# Nanobody substitutions against Paenibacillus DNA ligase

The target is DNA ligase (ATP) from Paenibacillus.

Target sequence: MKIKNFKTIDAIILGYRTEPQFGLVLGLHFKTVRYKPVGIVEFGFRVDDKRAFLEIAKQIQTRIDKKTYWIEPMLCCQIQYLERTDQHQLRTTIFKGFLFDKDPENCYWTY

Starting nanobody, numbered sequentially along the chain: QVQLVESGGGLVQPGRSLRLSCAASGYTISKAFAAWYRQAPGKQRELVASIFRNGATAYADSVKGRFTISRDNGKNTVYLQMNSLKPEDTAVYYCNVHIGQYWGQGTQVTVSS

Predicted complex (target, then binder):
């Protein structure tokens, strides 16, 4: 069994979920589609990451839809992942940290 | 290395104004998130105001309409303008530039007759 190397990408935080566990809904820009959901990261958070994020996210929350708390897409994070699917989803994602100086307009799905 | 220095606190009468400053080094305020928190004696620290990379702002309900967060990119400084101060605003105010990281030392604001 071959193990693929993890890759990294800077993603937009579109929203979050708290059930069944904490996760961030990730977004990226494509050539013809902006802010497209490309997966959820549920692993790699430090204890303080979750609490501090939730305090900020509540201030910019726009709506709740099917247990997803959507937010204004103003925050970015660095994500590790193993592979990309043909349906443009990131798999085996690991949160590596928030990117507070990253412009959400510059988070592209790069090939 | 990120360093934050808050200033501008003091003792003031109810209804007066203060402006807090947070000067940053090792971090570029113009391109990033910043926030003000406060902690009153015996209470949990609470988020007061946030300013985002795109300039959008958000406020706690208890200060909305009275407080204004802003930044001066040329001075690498974030401000909190606090108008119509109330005794309930008495707290140590902290600047923060990374969610959950890089706190300043705080500046005391006391609103009392």
């Amino acid at each position: 069994m071959k193990i693929k190397n993890f890759k990294t990408i800077d993603a937009i935080i579109l929203g979050y979920r708290t059930e069944p566990q904490f996760g961030l809904v990730l977004g990226l820009h494509f050539k013809t589609v902006r802010y497209k959901p490309v997966g959820i990261v549920e692993f790699g958070f430090r204890v303080d990451d979750k609490r501090a994020f939730l305090e900020i996210a509540k201030q910019i929350q726009t709506r709740i839809d099917k247990k997803t708390y959507w937010i204004e897409p103003m925050l970015c994070c660095q994500i590790q992942y193993l592979e990309r699917t043909d349906q443009h989803q990131l798999r085996t994602t690991i949160f590596k940290g928030f990117l507070f100086d990253k412009d959400p307009e510059n988070c592209y799905w790069t090939y | 290395q990120v360093q934050l220095v808050e200033s501008g606190g003091g003792l003031v009468q109810p209804g007066r104004s203060l402006r807090l400053s947070c000067a940053a080094s090792g971090y570029t305020i113009s391109k990033a998130f910043a926030a003000w928190y406060r902690q009153a004696p015996g209470k949990q620290r609470e988020l007061v105001a946030s300013i985002f990379r795109n300039g959008a702002t958000a406020y706690a309900d208890s200060v909305k309409g009275r407080f204004t967060i802003s930044r001066d990119n040329g001075k690498n400084t974030v401000y909190l303008q606090m108008n119509s101060l109330k005794p309930e605003d008495t707290a140590v105010y902290y600047c923060n530039v990374h969610i959950g990281q890089y706190w300043g030392q705080g500046t005391q604001v006391t609103v009392s007759s």

All structures and effects on binding described here are computed, not measured.

## A32G

A32G, in CDR1, is predicted to improve binding and becomes the current lead. Binder Ala32 rests against target Asp101, whereas glycine only grazes it and neighbouring Phe100. Binder Arg53 gains a salt bridge to target Asp103, while binder Ala56 eases away from target Met74. Removing the methyl group may let the loops settle more favourably.

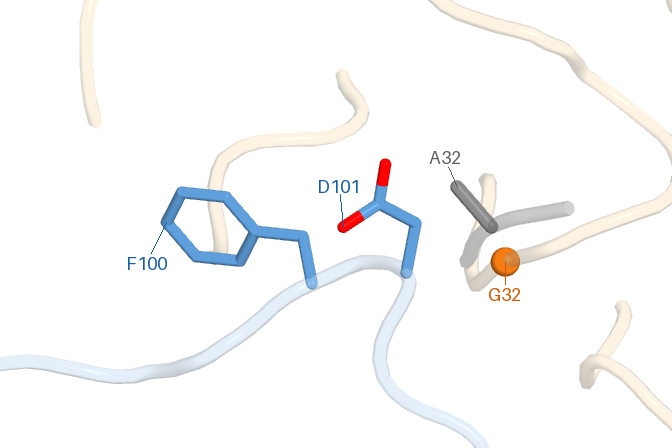
A32G beside target Phe100 and Asp101, with the old side chain gray, the new residue orange and the target blue. The close-ups each come from a single predicted structure, whose polar contacts are dashed; the text goes by what most predictions agree on, which may be fewer bonds.

## A34T/A56R/I99Q

A34T/A56R/I99Q is predicted to improve binding over the current lead, and all three substitutions carry forward. In CDR2, Arg56 lies against target Met74 and pairs its charge with Glu72, a plausible source of the gain. In CDR3, Gln99 gives up isoleucine's packing against target Ala52, Ile56, Phe98 and Phe100, only brushing Phe100 and Asp101. Binder position 34 makes no lasting contact either way. The individual contributions cannot be separated.

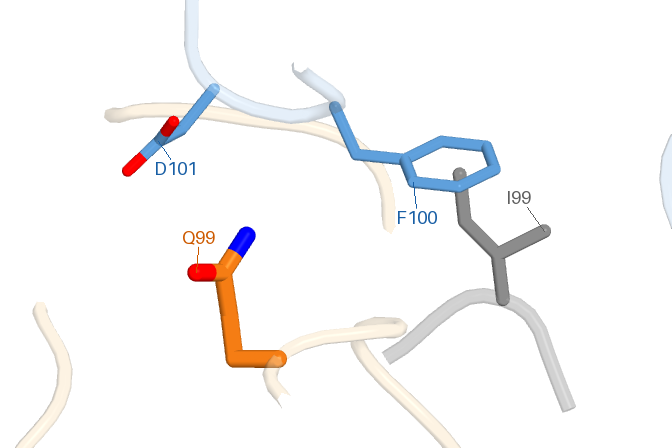
I99Q near target Phe100 and Asp101, with the old binder overlaid on the new pose.

## S50Y/A58F/Q99V

S50Y/A58F/Q99V is predicted to impair binding severely. In the current lead, Ser50 hydrogen-bonds to target Gln59, binder Ala58 rests against the same residue, and binder Gln99 hardly engages. The mutant cannot be placed reliably, so crowding of Gln59 by the new rings is only a possibility.

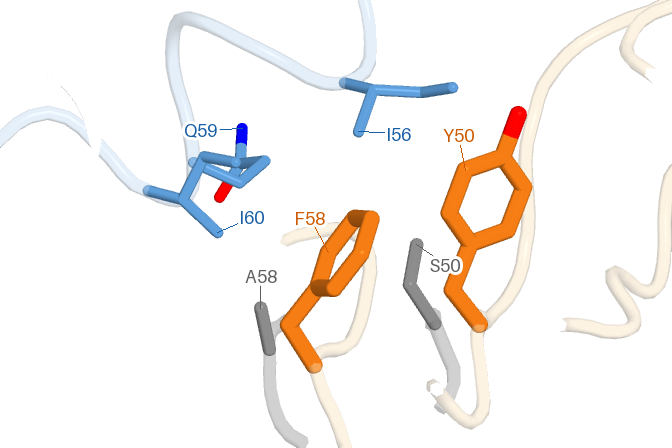
A58F and S50Y with target Ile56, Gln59 and Ile60.

## G32R/S50D/H98F

Predicted binding is greatly impaired by G32R/S50D/H98F. The mutant puts a long side chain near target Asp101, adds charge opposite Gln59 and replaces the histidine lying against Phe100. Without a trustworthy model of the complex, the cause stays open.

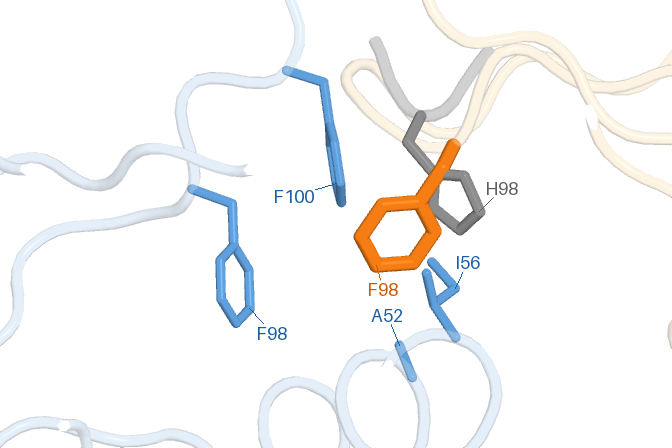
H98F with target Ala52, Ile56, Phe98 and Phe100.

## A58N/H98L/Q99K

A58N/H98L/Q99K is predicted to impair binding sharply. Binder Leu98 trades histidine's contact with target Phe100 for Ala52, Ile56, Leu75 and Phe98, while binder Lys99 moves onto Phe100. Binder Asn58 still meets target Gln59, but binder Leu47 leaves it, and binder Phe33 stops packing against Phe100. The new hydrophobic contacts may come at the expense of more useful ones.

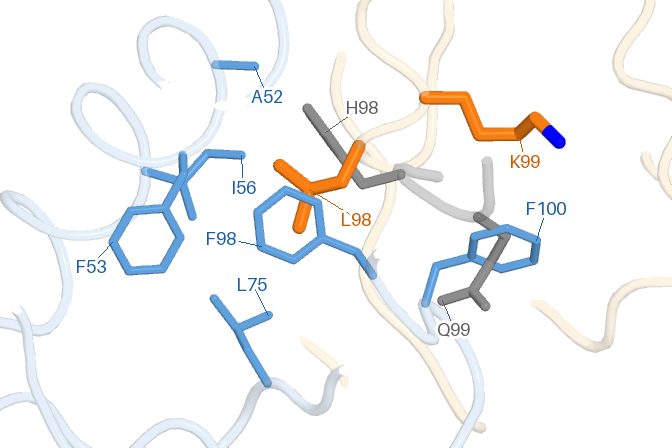
H98L and Q99K among target Ala52, Ile56, Leu75, Phe98 and Phe100, with the old binder overlaid on the new pose.

## K31R/H98P/G100Y

K31R/H98P/G100Y is predicted to improve binding and becomes the current lead. Binder Pro98 keeps histidine's contact with target Phe100 and adds Ala52 and Ile56, whereas binder Arg31 and Tyr100 only skim the surface. Binder Tyr27, Val97 and Gln99 gain contacts with target Asp101, Phe100 and Phe98, respectively. Compact, rigid proline may shape CDR3 to fit this largely hydrophobic patch, although no mutant isolates it.

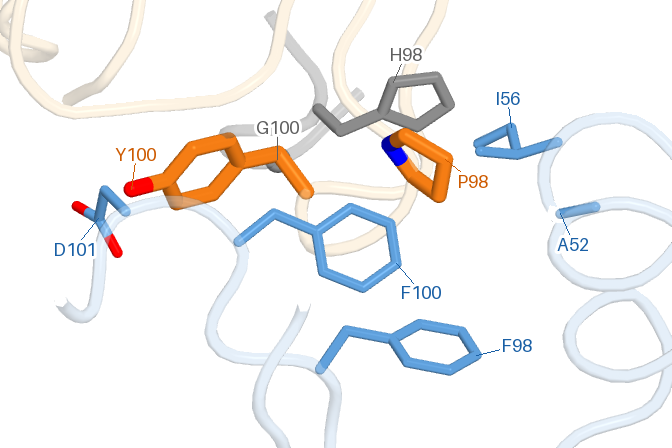
H98P and G100Y with target Ala52, Ile56, Phe98, Phe100 and Asp101.

## S50Q/R53N/Q101L

With S50Q/R53N/Q101L, the prediction is heavily impaired binding. In the current lead, Ser50 bonds to target Gln59, Arg53 to target Asp103 and the Asp101 backbone, and Gln101 to target Asp49. Asparagine lacks arginine's charge and reach, and leucine's side chain cannot hydrogen-bond. Lost polar pairing is therefore plausible, but the mutant's placement is uncertain.

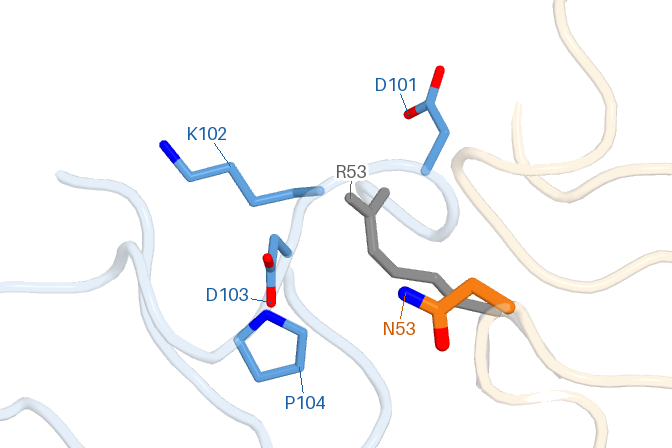
R53N near target Asp101, Lys102, Asp103 and Pro104, with the mutant overlaid on the earlier design's pose.

## G32K/R56I/Q101E

G32K/R56I/Q101E is predicted to impair binding greatly. Binder Ile56 touches target Met74 but forfeits the Glu72 salt bridge. Binder Glu101 loses glutamine's contacts with target Arg46 and Asp49, perhaps repelled by the aspartate. Binder Lys32 reaches target Asp101, yet adjacent binder Phe33 loses its backbone hydrogen bond to target Phe100.

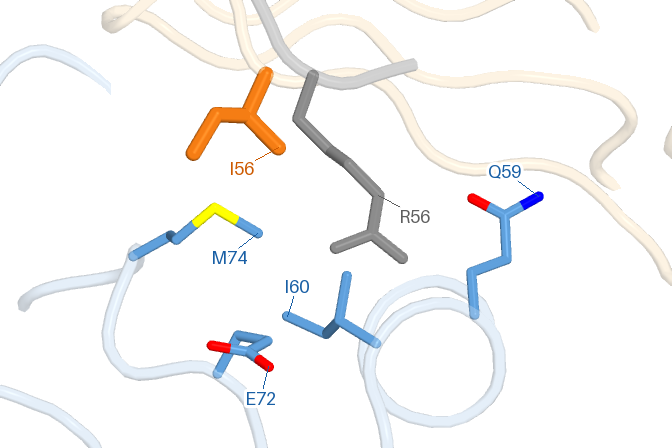
R56I with target Gln59, Ile60, Glu72 and Met74.

## F33V/F52W/A58Y

A large impairment of binding is predicted for F33V/F52W/A58Y. Binder Val33 still touches target Phe100 but loses the backbone bond to it and the contact with Ile56. Binder Trp52 keeps phenylalanine's partners, and binder Tyr58 adds packing against target Ile60 and Met74 and a hydrogen bond to Glu72. These additions apparently cannot offset the other changes.

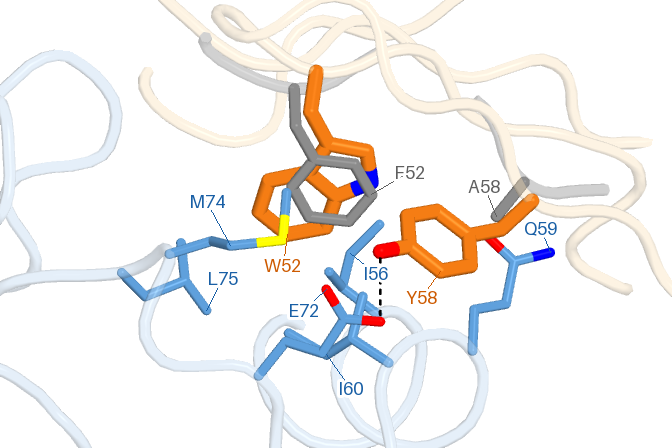
F52W and A58Y with target Ile56, Gln59, Ile60, Glu72, Met74 and Leu75.

## G32I/F52Y/Q99I

G32I/F52Y/Q99I is predicted to impair binding strongly. In the current lead, Gln99 lies along target Phe98, Leu99 and Phe100 and hydrogen-bonds to Asp101 and the Phe100 backbone. Isoleucine, lacking the amide, keeps almost none of this. Binder Tyr52 loses target Ile56, and although binder Ile32 meets target Phe100 and Asp101, the salt bridge gained with A32G disappears.

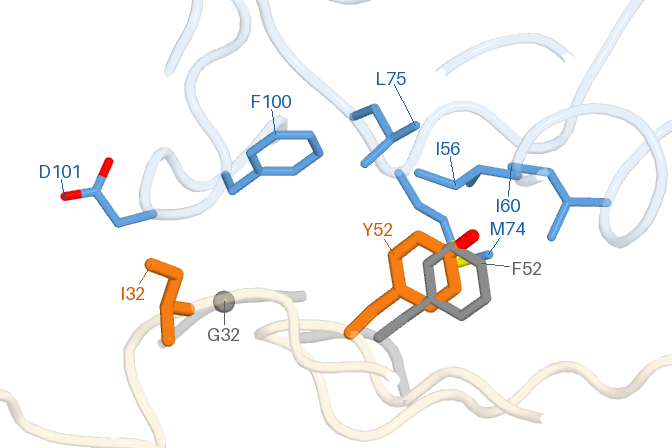
F52Y and G32I with target Ile56, Ile60, Met74, Leu75, Phe100 and Asp101.

## F33Y/S50A/Q99R

F33Y/S50A/Q99R severely impairs predicted binding. It adds a hydroxyl to the ring lying against target Ile56 and Phe100, removes the one that bonds to Gln59, and replaces the amide that bonds to Asp101. No dependable bound arrangement emerges to show which matters most.

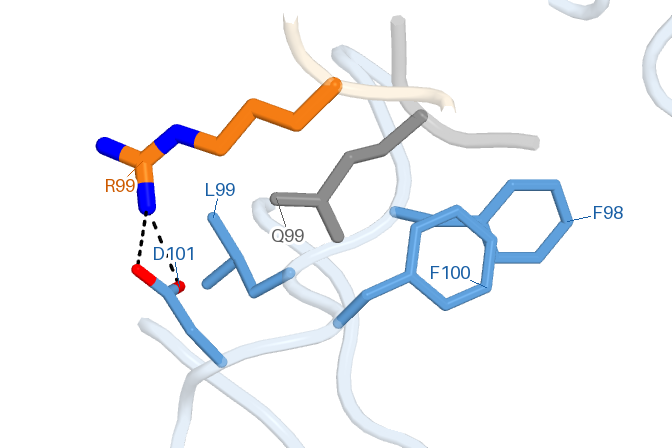
Q99R with target Phe98, Leu99, Phe100 and Asp101.

## R53M/P98W/Y100T

Binding is predicted to be much impaired by R53M/P98W/Y100T. Binder Met53 lies along target Asp101, Lys102 and Asp103 without arginine's salt bridge or hydrogen bond. Binder Trp98 loses proline's packing against target Ala52 and Ile56 and only grazes Phe100, suggesting a poor fit for the large ring. Binder Thr100 gives up an already faint contact.

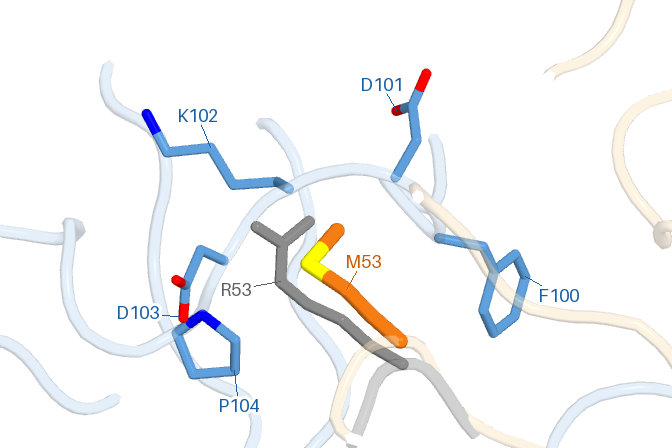
R53M beside the target stretch from Phe100 to Pro104.

## F52Y/A58L/Q101I

F52Y/A58L/Q101I is predicted to impair binding by a wide margin. The substitutions bring a hydroxyl to the hydrophobic patch around target Ile60 and Leu75, add bulk beside Gln59 and remove the amide that bonds to Asp49. Any could be costly, but the modelled complex is too uncertain to say.

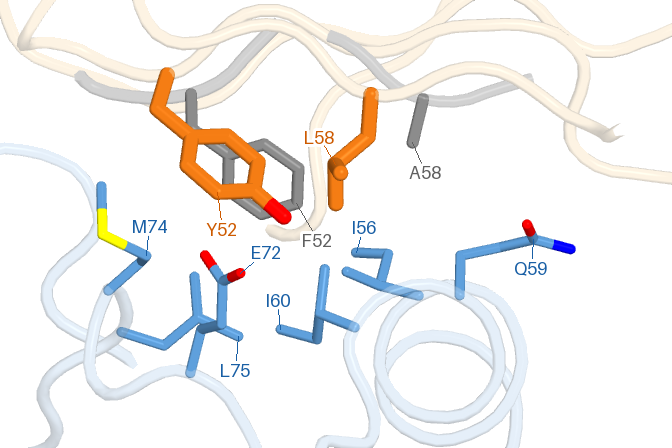
F52Y and A58L with target Ile56, Gln59, Ile60, Glu72, Met74 and Leu75.

## F52W

On its own, F52W is predicted to impair binding severely. Like phenylalanine, binder Trp52 contacts target Ile56, Ile60, Met74 and Leu75, and it adds a hydrogen bond to Gln59. However, binder Leu47 loses target Ile56, and binder Gln99 loses its bond to target Asp101. The site seems closely matched to phenylalanine, so a larger ring may shift the rest of the interface.

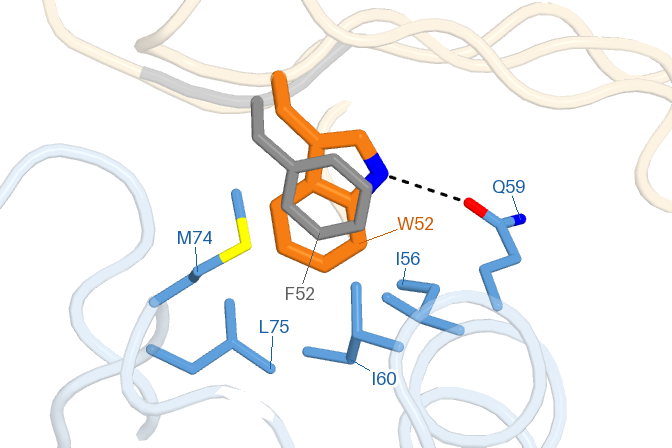
F52W with target Ile56, Gln59, Ile60, Met74 and Leu75.

## F33G

The single substitution F33G is predicted to impair binding greatly. Packing against target Ile56 and Phe100 vanishes, as does the backbone bond to Phe100, which glycine could in principle still make. Binder Tyr27, Arg45 and Val97 also lose contacts, and new ones, such as binder Tyr37 bonding to target Glu55, do not compensate. The ring probably holds the surrounding backbone in register.

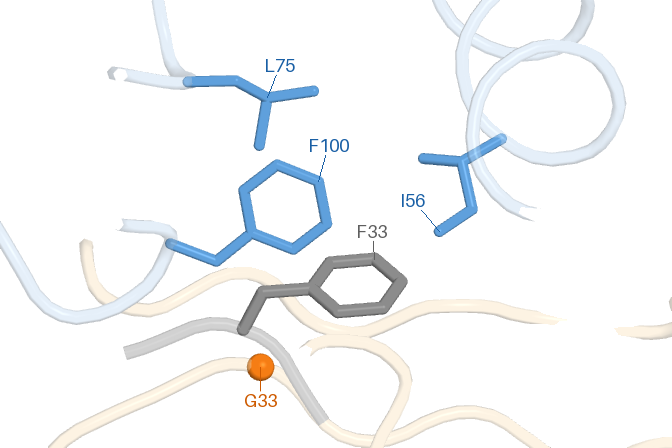
F33G with target Ile56, Leu75 and Phe100.

## G32S/S50A/P98M

For G32S/S50A/P98M, predicted binding is sharply impaired. Binder Ser32 meets target Asp101, and binder Met98 keeps proline's partners while adding target Phe98. Yet binder Ala50 cannot hydrogen-bond to target Gln59, and binder Gln99 comes away from target Phe98 and Leu99. The missing hydroxyl, a looser CDR3 or the side chain at position 32 could each contribute.

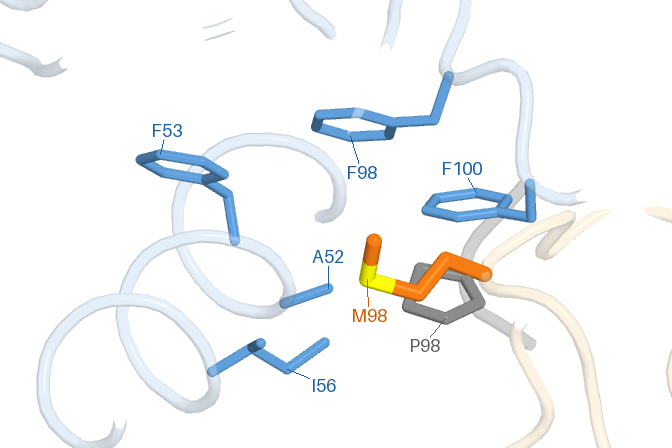
P98M with target Ala52, Phe53, Ile56, Phe98 and Phe100.

## Y27L/A58S/Y59A

Y27L/A58S/Y59A is predicted to impair binding, though less drastically than the preceding mutant. Binder Leu27 loses tyrosine's contact with target Asp101. Binder Ser58 gains a hydrogen bond to target Gln59 while binder Ser50 loses its own, so one bond merely replaces another. Binder position 59 stays marginal, and binder Val97 and Pro98 lose some packing.

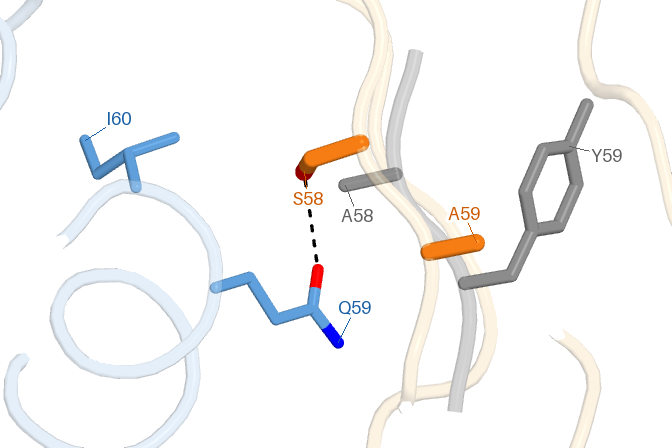
A58S and Y59A with target Gln59 and Ile60.

## F33L/S50Y/N54Y

F33L/S50Y/N54Y is predicted to impair binding heavily. Binder Leu33, like valine earlier, touches target Phe100 without the backbone bond or the Ile56 contact. Binder Tyr50 exchanges the bond to target Gln59 for packing against Ile56, which binder Leu47 leaves. New bonds from binder Tyr54 to target Asp103 and from binder Gln99 to the target backbone appear insufficient to repair the disturbed core.

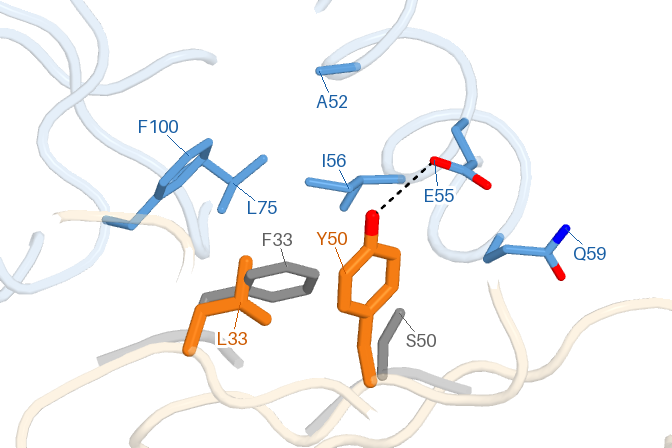
F33L and S50Y with target Ala52, Glu55, Ile56, Gln59, Leu75 and Phe100.

## The resulting design and what the target favours

The best design carries K31R/A32G/A34T/A56R/H98P/I99Q/G100Y. It is predicted to bind far better than the starting nanobody, with a confidently modelled interface.

Final sequence: QVQLVESGGGLVQPGRSLRLSCAASGYTISRGFTAWYRQAPGKQRELVASIFRNGRTAYADSVKGRFTISRDNGKNTVYLQMNSLKPEDTAVYYCNVPQYQYWGQGTQVTVSS

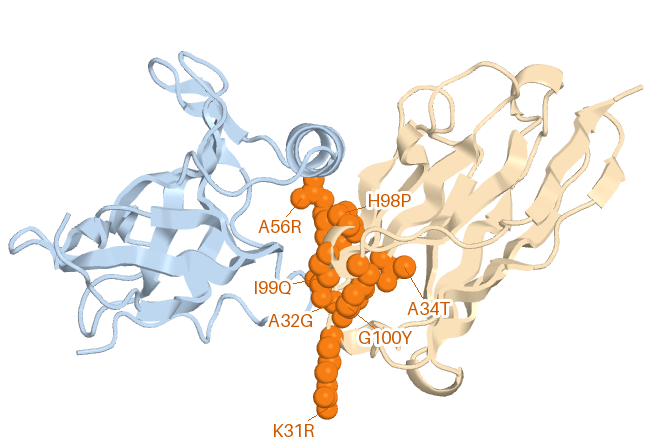
The final complex, with the target pale blue, the binder pale orange and side chains that differ from the start as orange spheres.

The predictions favour a hydrophobic core built on binder Phe33 and Phe52. The former covers target Ile56 and Phe100 and pairs with the Phe100 backbone, while the latter fits against target Ile56, Ile60, Met74 and Leu75. Single substitutions support both, as well as glycine at binder position 32. Binder Pro98 extends the core to target Ala52, and framework Leu47 and Arg45, never varied, hold the target's helical face at Arg51, Glu55, Ile56 and Gln59.

Around this core, the predictions favour matched polar partners, although the evidence comes from combined substitutions. Binder Arg53 and Arg56 suit target Asp103 and Glu72, respectively. Small binder residues, Ser50 and Ala58, suit target Gln59. Binder Gln99 bonds to the target loop at Phe100 and Asp101, where binder Tyr27 also rests, and binder Gln101 bonds to target Asp49.

The predictions argue against removing the ring at binder position 33 or enlarging it at 52. More tentatively, they disfavour bulk at 32, 50 and 58, replacement of Pro98, and loss of the paired arginines and glutamines. An added local contact is a poor trade when it unsettles the core or the hydrogen bonds around it.